The target was a putative periplasmic DegP-like serine endoprotease from a Comamonadaceae bacterium.

Target sequence: MVDQLKKQGYVVRGKIGVQIDSVSRELAESLGLGQARGALVRVVEKGGAADKAGVQVGDIVTSFNGKPVERANDLPRLVGETKPDATVAMQVLRMGKTLTLNVRVGEWVMDKKPGAKPAEEQKPEAVSKANALGVKVIDLNDAQKRQLGVSGGVLVEAVREGAARDGLRVGDVVLAVGNTAVSSATQFNAISAQLPVGKQVAVLARRGESGLYVLIRPQN

Starting minibinder, 66 residues: SNEEREERREIIREIVRYLKRIKEELGLDHSEMREILRRILRQFIDDPEVLEKLIEYFMDKLFEWI

The predicted pose of the binder on its target:
Amino acid sequence: MVDQLKKQGYVVRGKIGVQIDSVSRELAESLGLGQARGALVRVVEKGGAADKAGVQVGDIVTSFNGKPVERANDLPRLVGETKPDATVAMQVLRMGKTLTLNVRVGEWVMDKKPGAKPAEEQKPEAVSKANALGVKVIDLNDAQKRQLGVSGGVLVEAVREGAARDGLRVGDVVLAVGNTAVSSATQFNAISAQLPVGKQVAVLARRGESGLYVLIRPQN
Amino acid sequence: SNEEREERREIIREIVRYLKRIKEELGLDHSEMREILRRILRQFIDDPEVLEKLIEYFMDKLFEWI
């Protein structure tokens, strides 16, 4: 009981509850961003400050608290320097548009729970007719969207035989193709059919709790 | 001994520090860093299960929550 009331002099740091990646030159080119800068949001902690502010996987953070995020590692520094409970503006790029989100910065507490990595099982179901992106997708109903924590997307049901290891996998949820949000299998197939052959397109997918961009060269 | 264990921990800390610097300077993303680690570690680790566990250990150290 006494230990619960004591606090040693800790350095209190800001936290927003995300994991981030760098923005590659190839990704920036595929999305039409001009420069490879910012911090790509890979994971958003459910219930954390970023989640409550409306941050989504696939967002590219370009400024935080009025300061630019030029490199991905700028963001941890800026967040850590911000006092907990402050509400600050954060700018993100989302599907070609700049959004301003107001984030109430949380307090960093030693996290004892180990990070759970999604166990990815690739079950190749060979499909003789896949679309230009090499996959067969199906719609998500509203219950599935709530369970997965997505507002749209389509589920990858099968991948073409010989699909690249770093491509889409069965069980992925495709959220966007290029800068176009995906809300149905019909829309996904229509978008895919119009893609230029041989030019890479960035596909935003949810794999478990993580988001990732997959660069795919359409066939046909 | 405790002294030997602490020396190993310090060596690991230095490796992680160096890898973080390389990741930052080259702008490596999660996928790129994982592949680099796999190529390096495969030279020393034959068991695929051990290899993947060690890769995940370093990835957890390199991609922290903020």
């Amino acid at each position: 009981m006494v230990d619960q009331l004591k606090k040693q002099g800790y350095v209190v740091r800001g936290k927003i509850g995300v994991q981030i990646d760098s923005v590659s030159r190839e990704l920036a080119e595929s999305l039409g961003l001009g420069q490879a800068r910012g911090a790509l949001v890979r994971v958003v902690e459910k219930g954390g400050a970023a989640d409550k502010a409306g941050v989504q996987v696939g967002d590219i953070v370009t400024s935080f608290n009025g300061k630019p995020v030029e490199r991905a590692n700028d963001l941890p520094r800026l967040v850590g320097e911000t006092k907990p409970d402050a509400t600050v503006a954060m700018q993100v790029l989302r599907m070609g548009k700049t959004l301003t989100l107001n984030v109430r910065v949380g307090e960093w507490v030693m996290d004892k729970k180990p990070g759970a990595k999604p166990a990815e099982e690739q079950k190749p179901e060979a499909v003789s007719k896949a679309n230009a992106l090499g996959v067969k997708v199906i719609d998500l109903n509203d219950a599935q969207k709530r369970q997965l924590g997505v507002s749209g997307g389509v589920l990858v049901e099968a991948v073409r035989e010989g699909a690249a290891r770093d491509g889409l996998r069965v069980g992925d949820v495709v959220l966007a193709v290029g800068n176009t949000a995906v809300s149905s299998a019909t829309q996904f197939n229509a978008i895919s059919a119009q893609l230029p052959v041989g030019k890479q397109v960035a596909v935003l997918a949810r794999r478990g709790e993580s988001g990732l961009y997959v660069l795919i060269r359409p066939q046909n | 001994s405790n002294e030997e264990r602490e020396e190993r921990r310090e060596i690991i800390r230095e490796i992680v520090r160096y890898l973080k610097r390389i990741k930052e300077e080259l702008g490596l993303d999660h996928s790129e860093m994982r592949e680099i680690l796999r190529r390096i570690l495969r030279q020393f680790i034959d068991d695929p299960e051990v290899l993947e566990k060690l890769i995940e250990y370093f990835m957890d150290k390199l991609f922290e929550w903020i």

Every structure and binding outcome here is a computed prediction, not a measurement.

## E64K

The first variant reversed the charge of E64, in the binder's C-terminal loop, where the glutamate only grazed the target's V18 and Q19. Variant E64K had lower predicted affinity than the starting design, which remained the reference, meaning the best design so far.

The lysine variant could not be placed reliably on the target. The glutamate's faint contacts do not explain the loss.

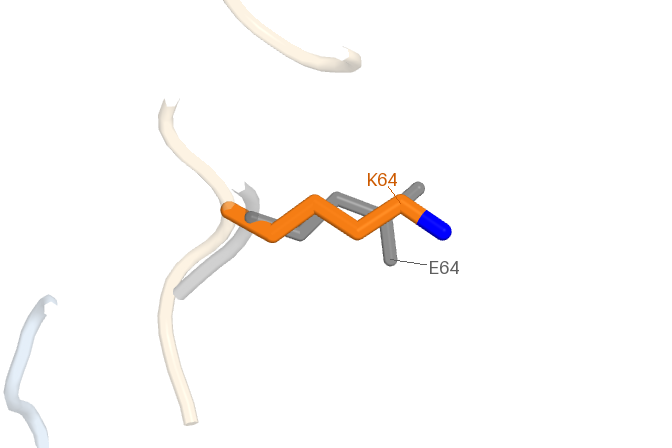
E64K up close, with the old side chain in gray and the new one in orange; target residues, blue when shown, are too distant to appear here. Each close-up shows one of several predicted models, with close polar atoms joined by dashes; the discussion ignores those that don't recur across predictions.

## E24W

E24, in the binder's first helix, lay against the target's N73 and hydrogen-bonded to it, with a backbone hydrogen bond to R71 as well. For the E24W variant, predicted affinity improved, and it became the reference.

The tryptophan kept the interactions with N73 and reached the target's I20 and A72. Covering these nonpolar residues with a large ring probably outweighed the loss of the R71 bond and of a backbone hydrogen bond between binder L28 and target S22.

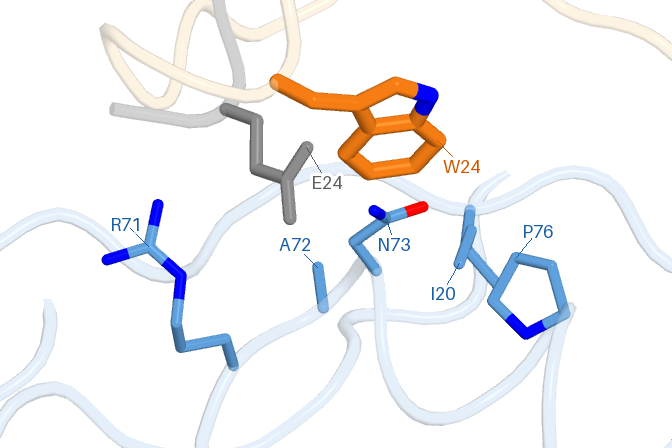
E24W beside the target's I20, R71, A72, N73 and P76.

## D29N+H30L+W65R

The binder's loop residue D29 rested on target D21. H30, in the second helix, made a backbone hydrogen bond to D21 and both packed against and hydrogen-bonded to target R42. W65, in the binder's tail, spread over the target's G17, V18, Q19, V43, V44 and E45. When it came to D29N+H30L+W65R, predicted binding got far worse, and the edits were dropped.

No dependable bound structure emerged. Disturbing the middle loop region and the tail together may have removed too much support, but the blame cannot be assigned to any one edit.

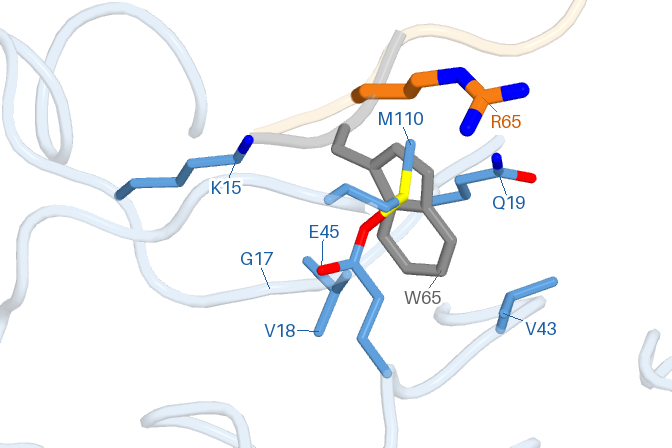
W65R with nearby target residues, including G17, V18, Q19, V43 and E45.

## E35R

E35, in the binder's second helix, had no lasting contact with the target. Variant E35R was similar to the reference in predicted affinity and was not kept.

The arginine just reached the target's D166. Their charges are complementary, but such a glancing contact was apparently worth little in this design.

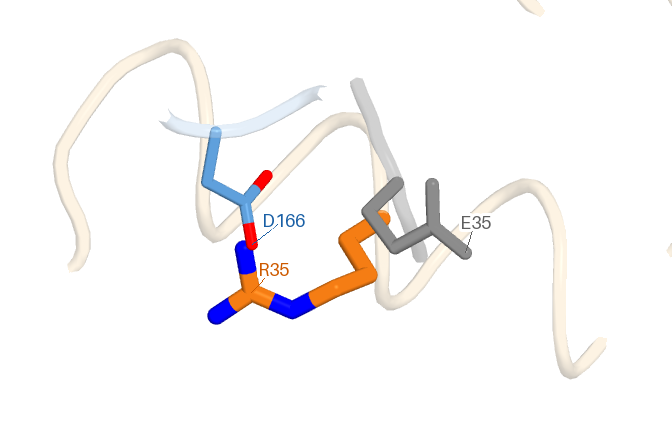
E35R and the target's D166.

## H30Y

This edit changed only binder H30, with its backbone hydrogen bond to target D21 and its hydrogen bond and packing with target R42. For the H30Y variant, computed affinity declined, so the histidine stayed.

The variant's position on the target was uncertain. Tyrosine is also aromatic, but it is longer and carries its polar group elsewhere, so it may be unable to reproduce histidine's hydrogen bond to R42.

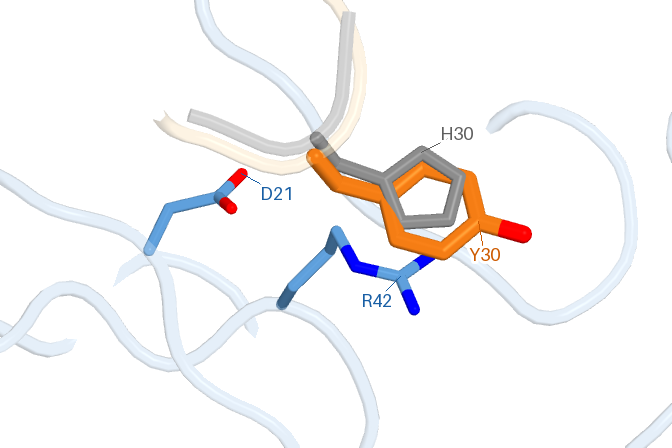
H30Y laid onto the earlier design's pose, with the target's D21 and R42.

## E64F

Here an aromatic side chain replaced binder E64, the tail glutamate that brushed the target's V18 and Q19. With E64F, predicted binding got much worse, and the reference was unchanged.

As with lysine, no reliable complex was obtained. The glutamate might influence the shape of the tail, though the contacts offer no clear explanation.

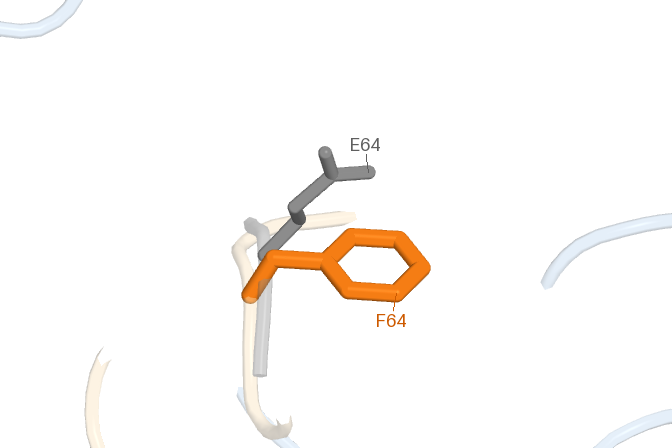
E64F, with no target residue near enough to draw.

## D29T

D29, in the loop between the binder's first two helices, sat against another aspartate, the target's D21. Variant D29T showed higher predicted affinity than the reference and took its place, carrying E24W along.

The threonine made only light contact with the target's D21, S22 and S24. The gain therefore probably came from removing a negative charge next to D21, while keeping a small polar side chain suited to the neighboring serines. Relieving repulsion can be as useful as adding a contact.

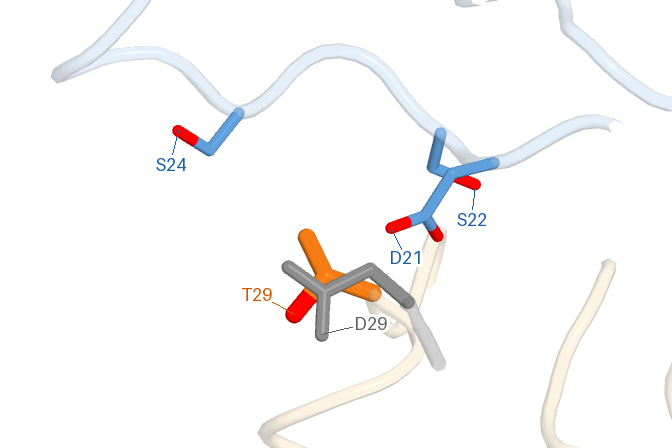
D29T near the target's D21, S22 and S24.

## W24R+F63S+E64L

Binder W24 covered the target's I20, A72 and N73 and hydrogen-bonded to N73. In the tail, F63 made a backbone hydrogen bond to target Q19, and E64 skimmed V18 and Q19. For the W24R+F63S+E64L variant, predicted affinity held roughly steady, and the edits were not carried forward.

R24 still lay against N73, with a backbone hydrogen bond to it, but gave up I20 and A72. S63 only brushed the target's Q19 and R42, as L64 did V18, Q19 and I20. Elsewhere, binder K23 gained a salt bridge with target D21, and binder T29 settled against target S24. These gains may have offset the losses.

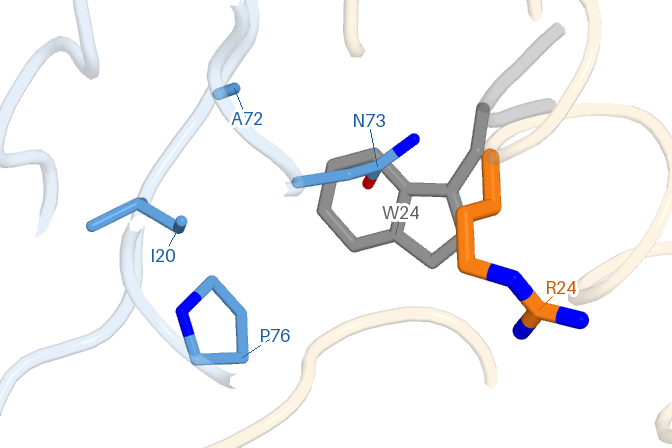
W24R with the target's I20, A72, N73 and P76.

## W24L+G27F+H30Y

This variant altered binder W24, on the target's I20, A72 and N73; the loop residue G27, in faint contact with target S22; and H30, the partner of target D21 and R42. When it came to W24L+G27F+H30Y, modeled binding got worse, and the reference stood.

L24 retained only the packing on N73, while F27 leaned on target R71. Y30 kept the backbone bond to D21 and still touched R42, but no longer hydrogen-bonded to it. That fits the decline with H30Y alone, although the other edits may also have contributed.

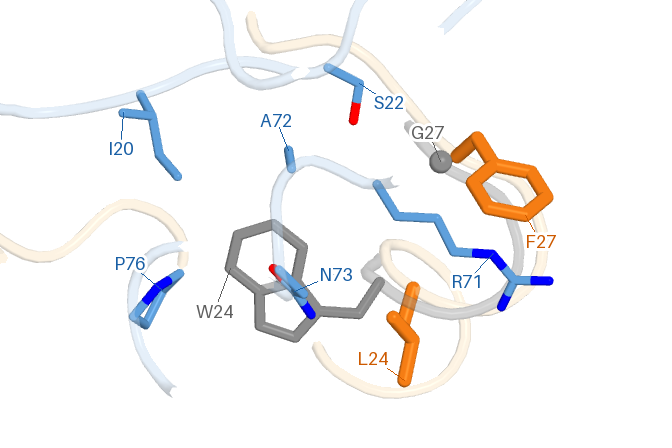
W24L and G27F among the target's I20, S22, R71, A72, N73 and P76.

## G27Q

This edit gave a polar side chain to binder G27, the loop glycine that grazed target S22. Variant G27Q came out lower than the reference in predicted affinity and was set aside.

The binder shifted on the target, and the glutamine ended up against target R207. Glycine permits backbone shapes that other residues disfavor, so replacing it may have changed how the loop sat in this particular design.

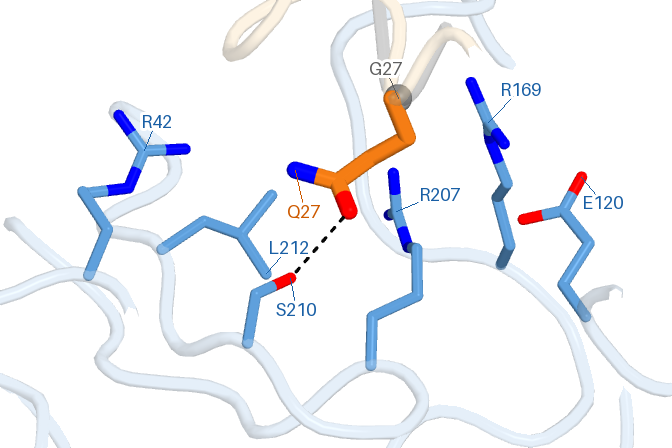
G27Q, with the old binder laid onto the new pose, among target residues including R42, R169 and R207.

## G27Q+W65R+I66F

The same loop edit next came with two in the tail. Binder G27 grazed target S22, and W65 covered the target's G17 to Q19 and V43 to E45. The terminal I66 formed backbone-to-backbone hydrogen bonds with the target's I16, G17 and V18, its side chain nestled among V18, I20, L75 and P76. For the G27Q+W65R+I66F variant, predicted affinity improved, and all three edits entered the reference.

F66 preserved the isoleucine's interactions and also reached target V79. R65 traded the tryptophan's broad coverage for packing on target V18 and a salt bridge with E209. Q27 now rested on target R71, and binder F63 gained packing on target Q19.

A better-filled hydrophobic pocket and a new charge pair are plausible reasons, but neither was tested alone. Both G27Q and W65R had appeared in poorer variants, which suggests that their effects depend on the surrounding sequence.

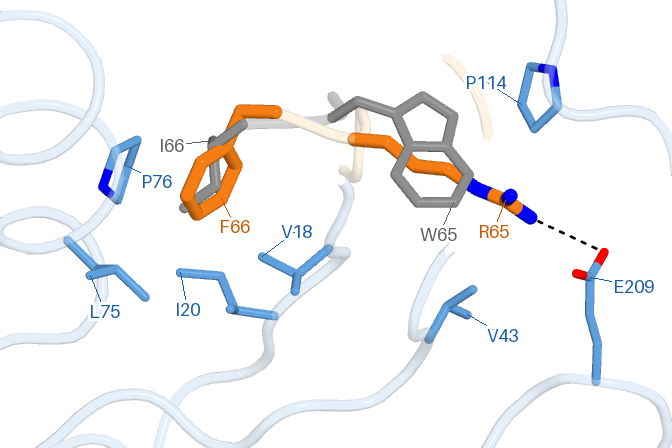
I66F and W65R with target residues including V18, I20, L75, P76 and E209.

## F66Y

This edit added a hydroxyl to binder F66, whose ring sat among the target's V18, I20, L75, P76 and V79. With F66Y, predicted binding got far worse, so phenylalanine was retained.

The variant had no convincing placement on the target. The pocket's lining is nonpolar, and a hydroxyl there would probably have to shed its water without finding a hydrogen-bond partner. It might also simply not fit.

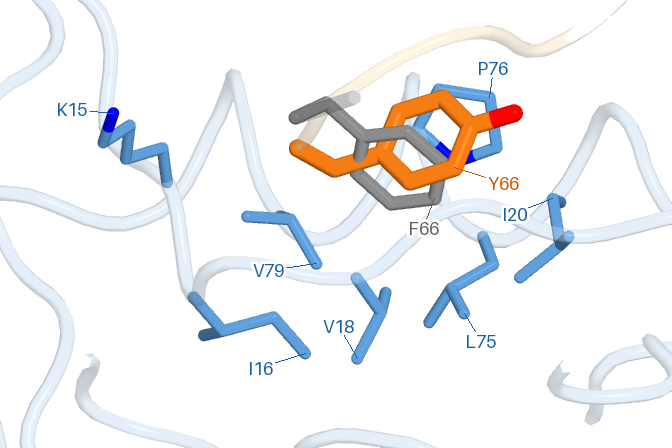
F66Y amid the target's K15, I16, V18, I20, L75, P76 and V79.

## D60S

D60, in the binder's third helix, made no persistent contact with the target. Variant D60S had far lower predicted affinity than the reference and was discarded.

Its bound arrangement was uncertain, and direct contacts do not account for the drop. One possibility is that the aspartate helps organize the helix leading into the tail.

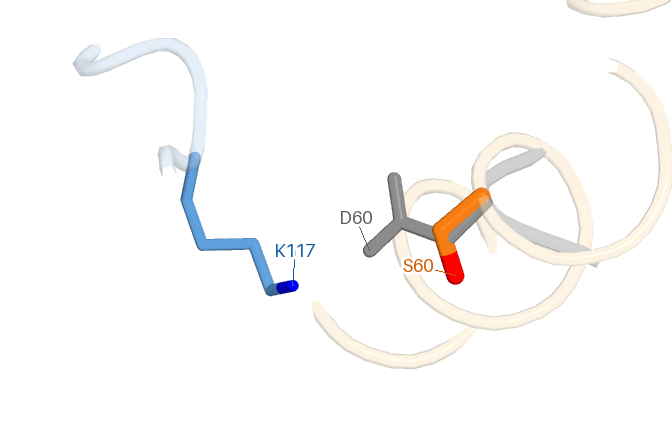
D60S laid onto the earlier design's pose, with the target's K117.

## E32Q

E32, in the binder's second helix, also lacked a steady partner on the target. For the E32Q variant, computed affinity declined sharply, and the glutamate stayed.

The glutamine, similar in size but neutral, found no regular partner either, while binder R65 gained packing on target Q19. These contacts leave the large loss unexplained.

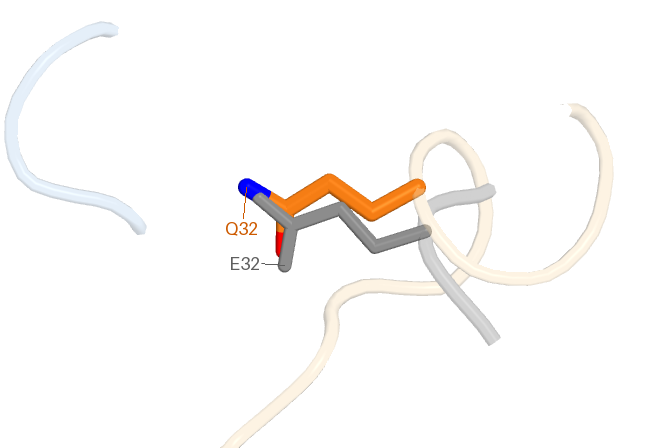
E32Q, with no target residue close enough to be shown.

## T29Y

In the current reference, the binder's loop residue T29 lay against target S22. When it came to T29Y, predicted binding got worse, and threonine was kept.

The tyrosine packed against both S22 and S24 of the target, so wider contact brought no benefit. A bulky ring may suit this polar surface less well than a compact side chain.

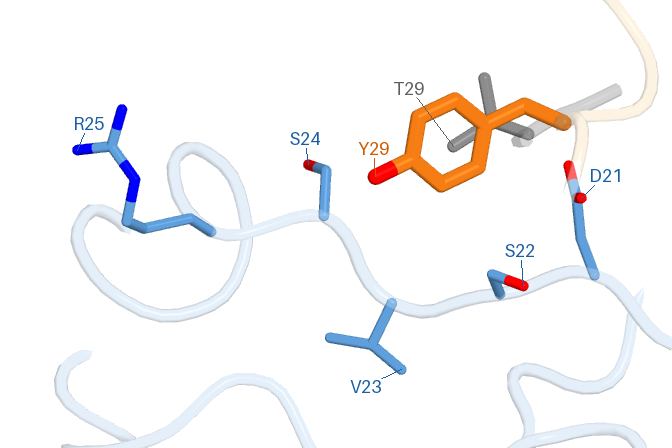
T29Y beside the target's D21, S22, V23, S24 and R25.

## W24D+E35R+R38M

Binder W24 covered the target's I20, A72 and N73, with a hydrogen bond to N73 and, in this reference, a backbone hydrogen bond to R71. In the second helix, E35 brushed target R165, and R38 held its own positive charge close to that same arginine. Variant W24D+E35R+R38M had higher predicted affinity and became the reference.

D24 kept the R71 backbone bond and the packing on N73, while binder Q27 and L28 gained backbone hydrogen bonds to target S22. The L28 bond had vanished when tryptophan arrived, so a smaller residue may have let the loop settle back. R35 formed a salt bridge with target D166, and M38, without any steady contact, removed the like charge near R165.

E35R alone had made little difference in an earlier design. It may have needed these companions or the intervening edits, but the individual contributions cannot be separated.

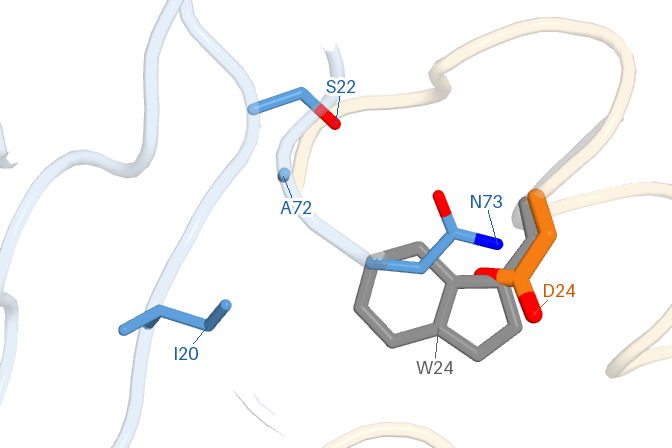
W24D with the target's I20, S22, A72 and N73.

## What this target wants

That last variant was the best overall, with far better predicted binding than the start and a confidently modeled interface. Its net edits were E24D+G27Q+D29T+E35R+R38M+W65R+I66F.

Final sequence: SNEEREERREIIREIVRYLKRIKDELQLTHSEMRRILMRILRQFIDDPEVLEKLIEYFMDKLFERF

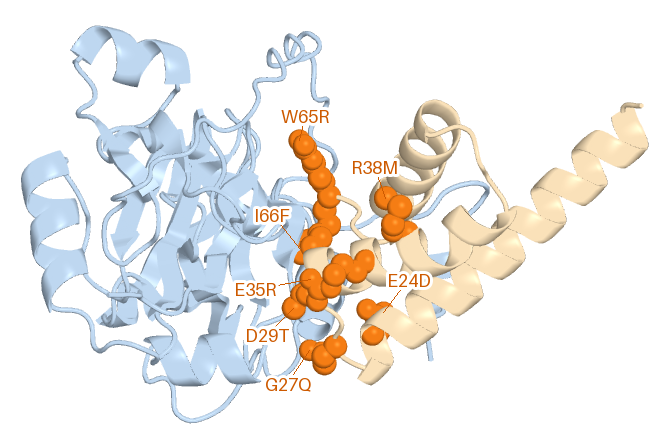
The whole final complex, with the target in pale blue, the binder in pale orange and the side chains that differ from the start as orange spheres.

The predictions favor a binder tail that pairs its backbone with the target's I16, G17 and V18 and puts a nonpolar side chain into the adjoining pocket. Phenylalanine at binder position 66 served well, whereas tyrosine should be avoided. Beside it, binder R65 ended up in salt bridges with target E45 and E209, and F63 held target Q19 through packing and a backbone hydrogen bond.

Binder positions 24 to 30 supply the other main anchor, largely through backbone hydrogen bonds to the target's D21, S22 and R71. Here the predictions favor histidine at 30, which hydrogen-bonds to target R42, and a small neutral residue such as threonine at 29. Position 24 accommodated either tryptophan or, with accompanying edits, aspartate, both touching target N73. Glutamine at 27 contacted the target's S22, R71 and A72 in the final design, but was favored only in combination.

On the binder's second helix, the preferred combination had a positive residue at 35 facing target D166 and a neutral one at 38, away from repulsion with target R165. The predictions also favor keeping binder E32, D60 and E64: although they touched the target little or not at all, every single edit tried at those positions lowered the expected affinity.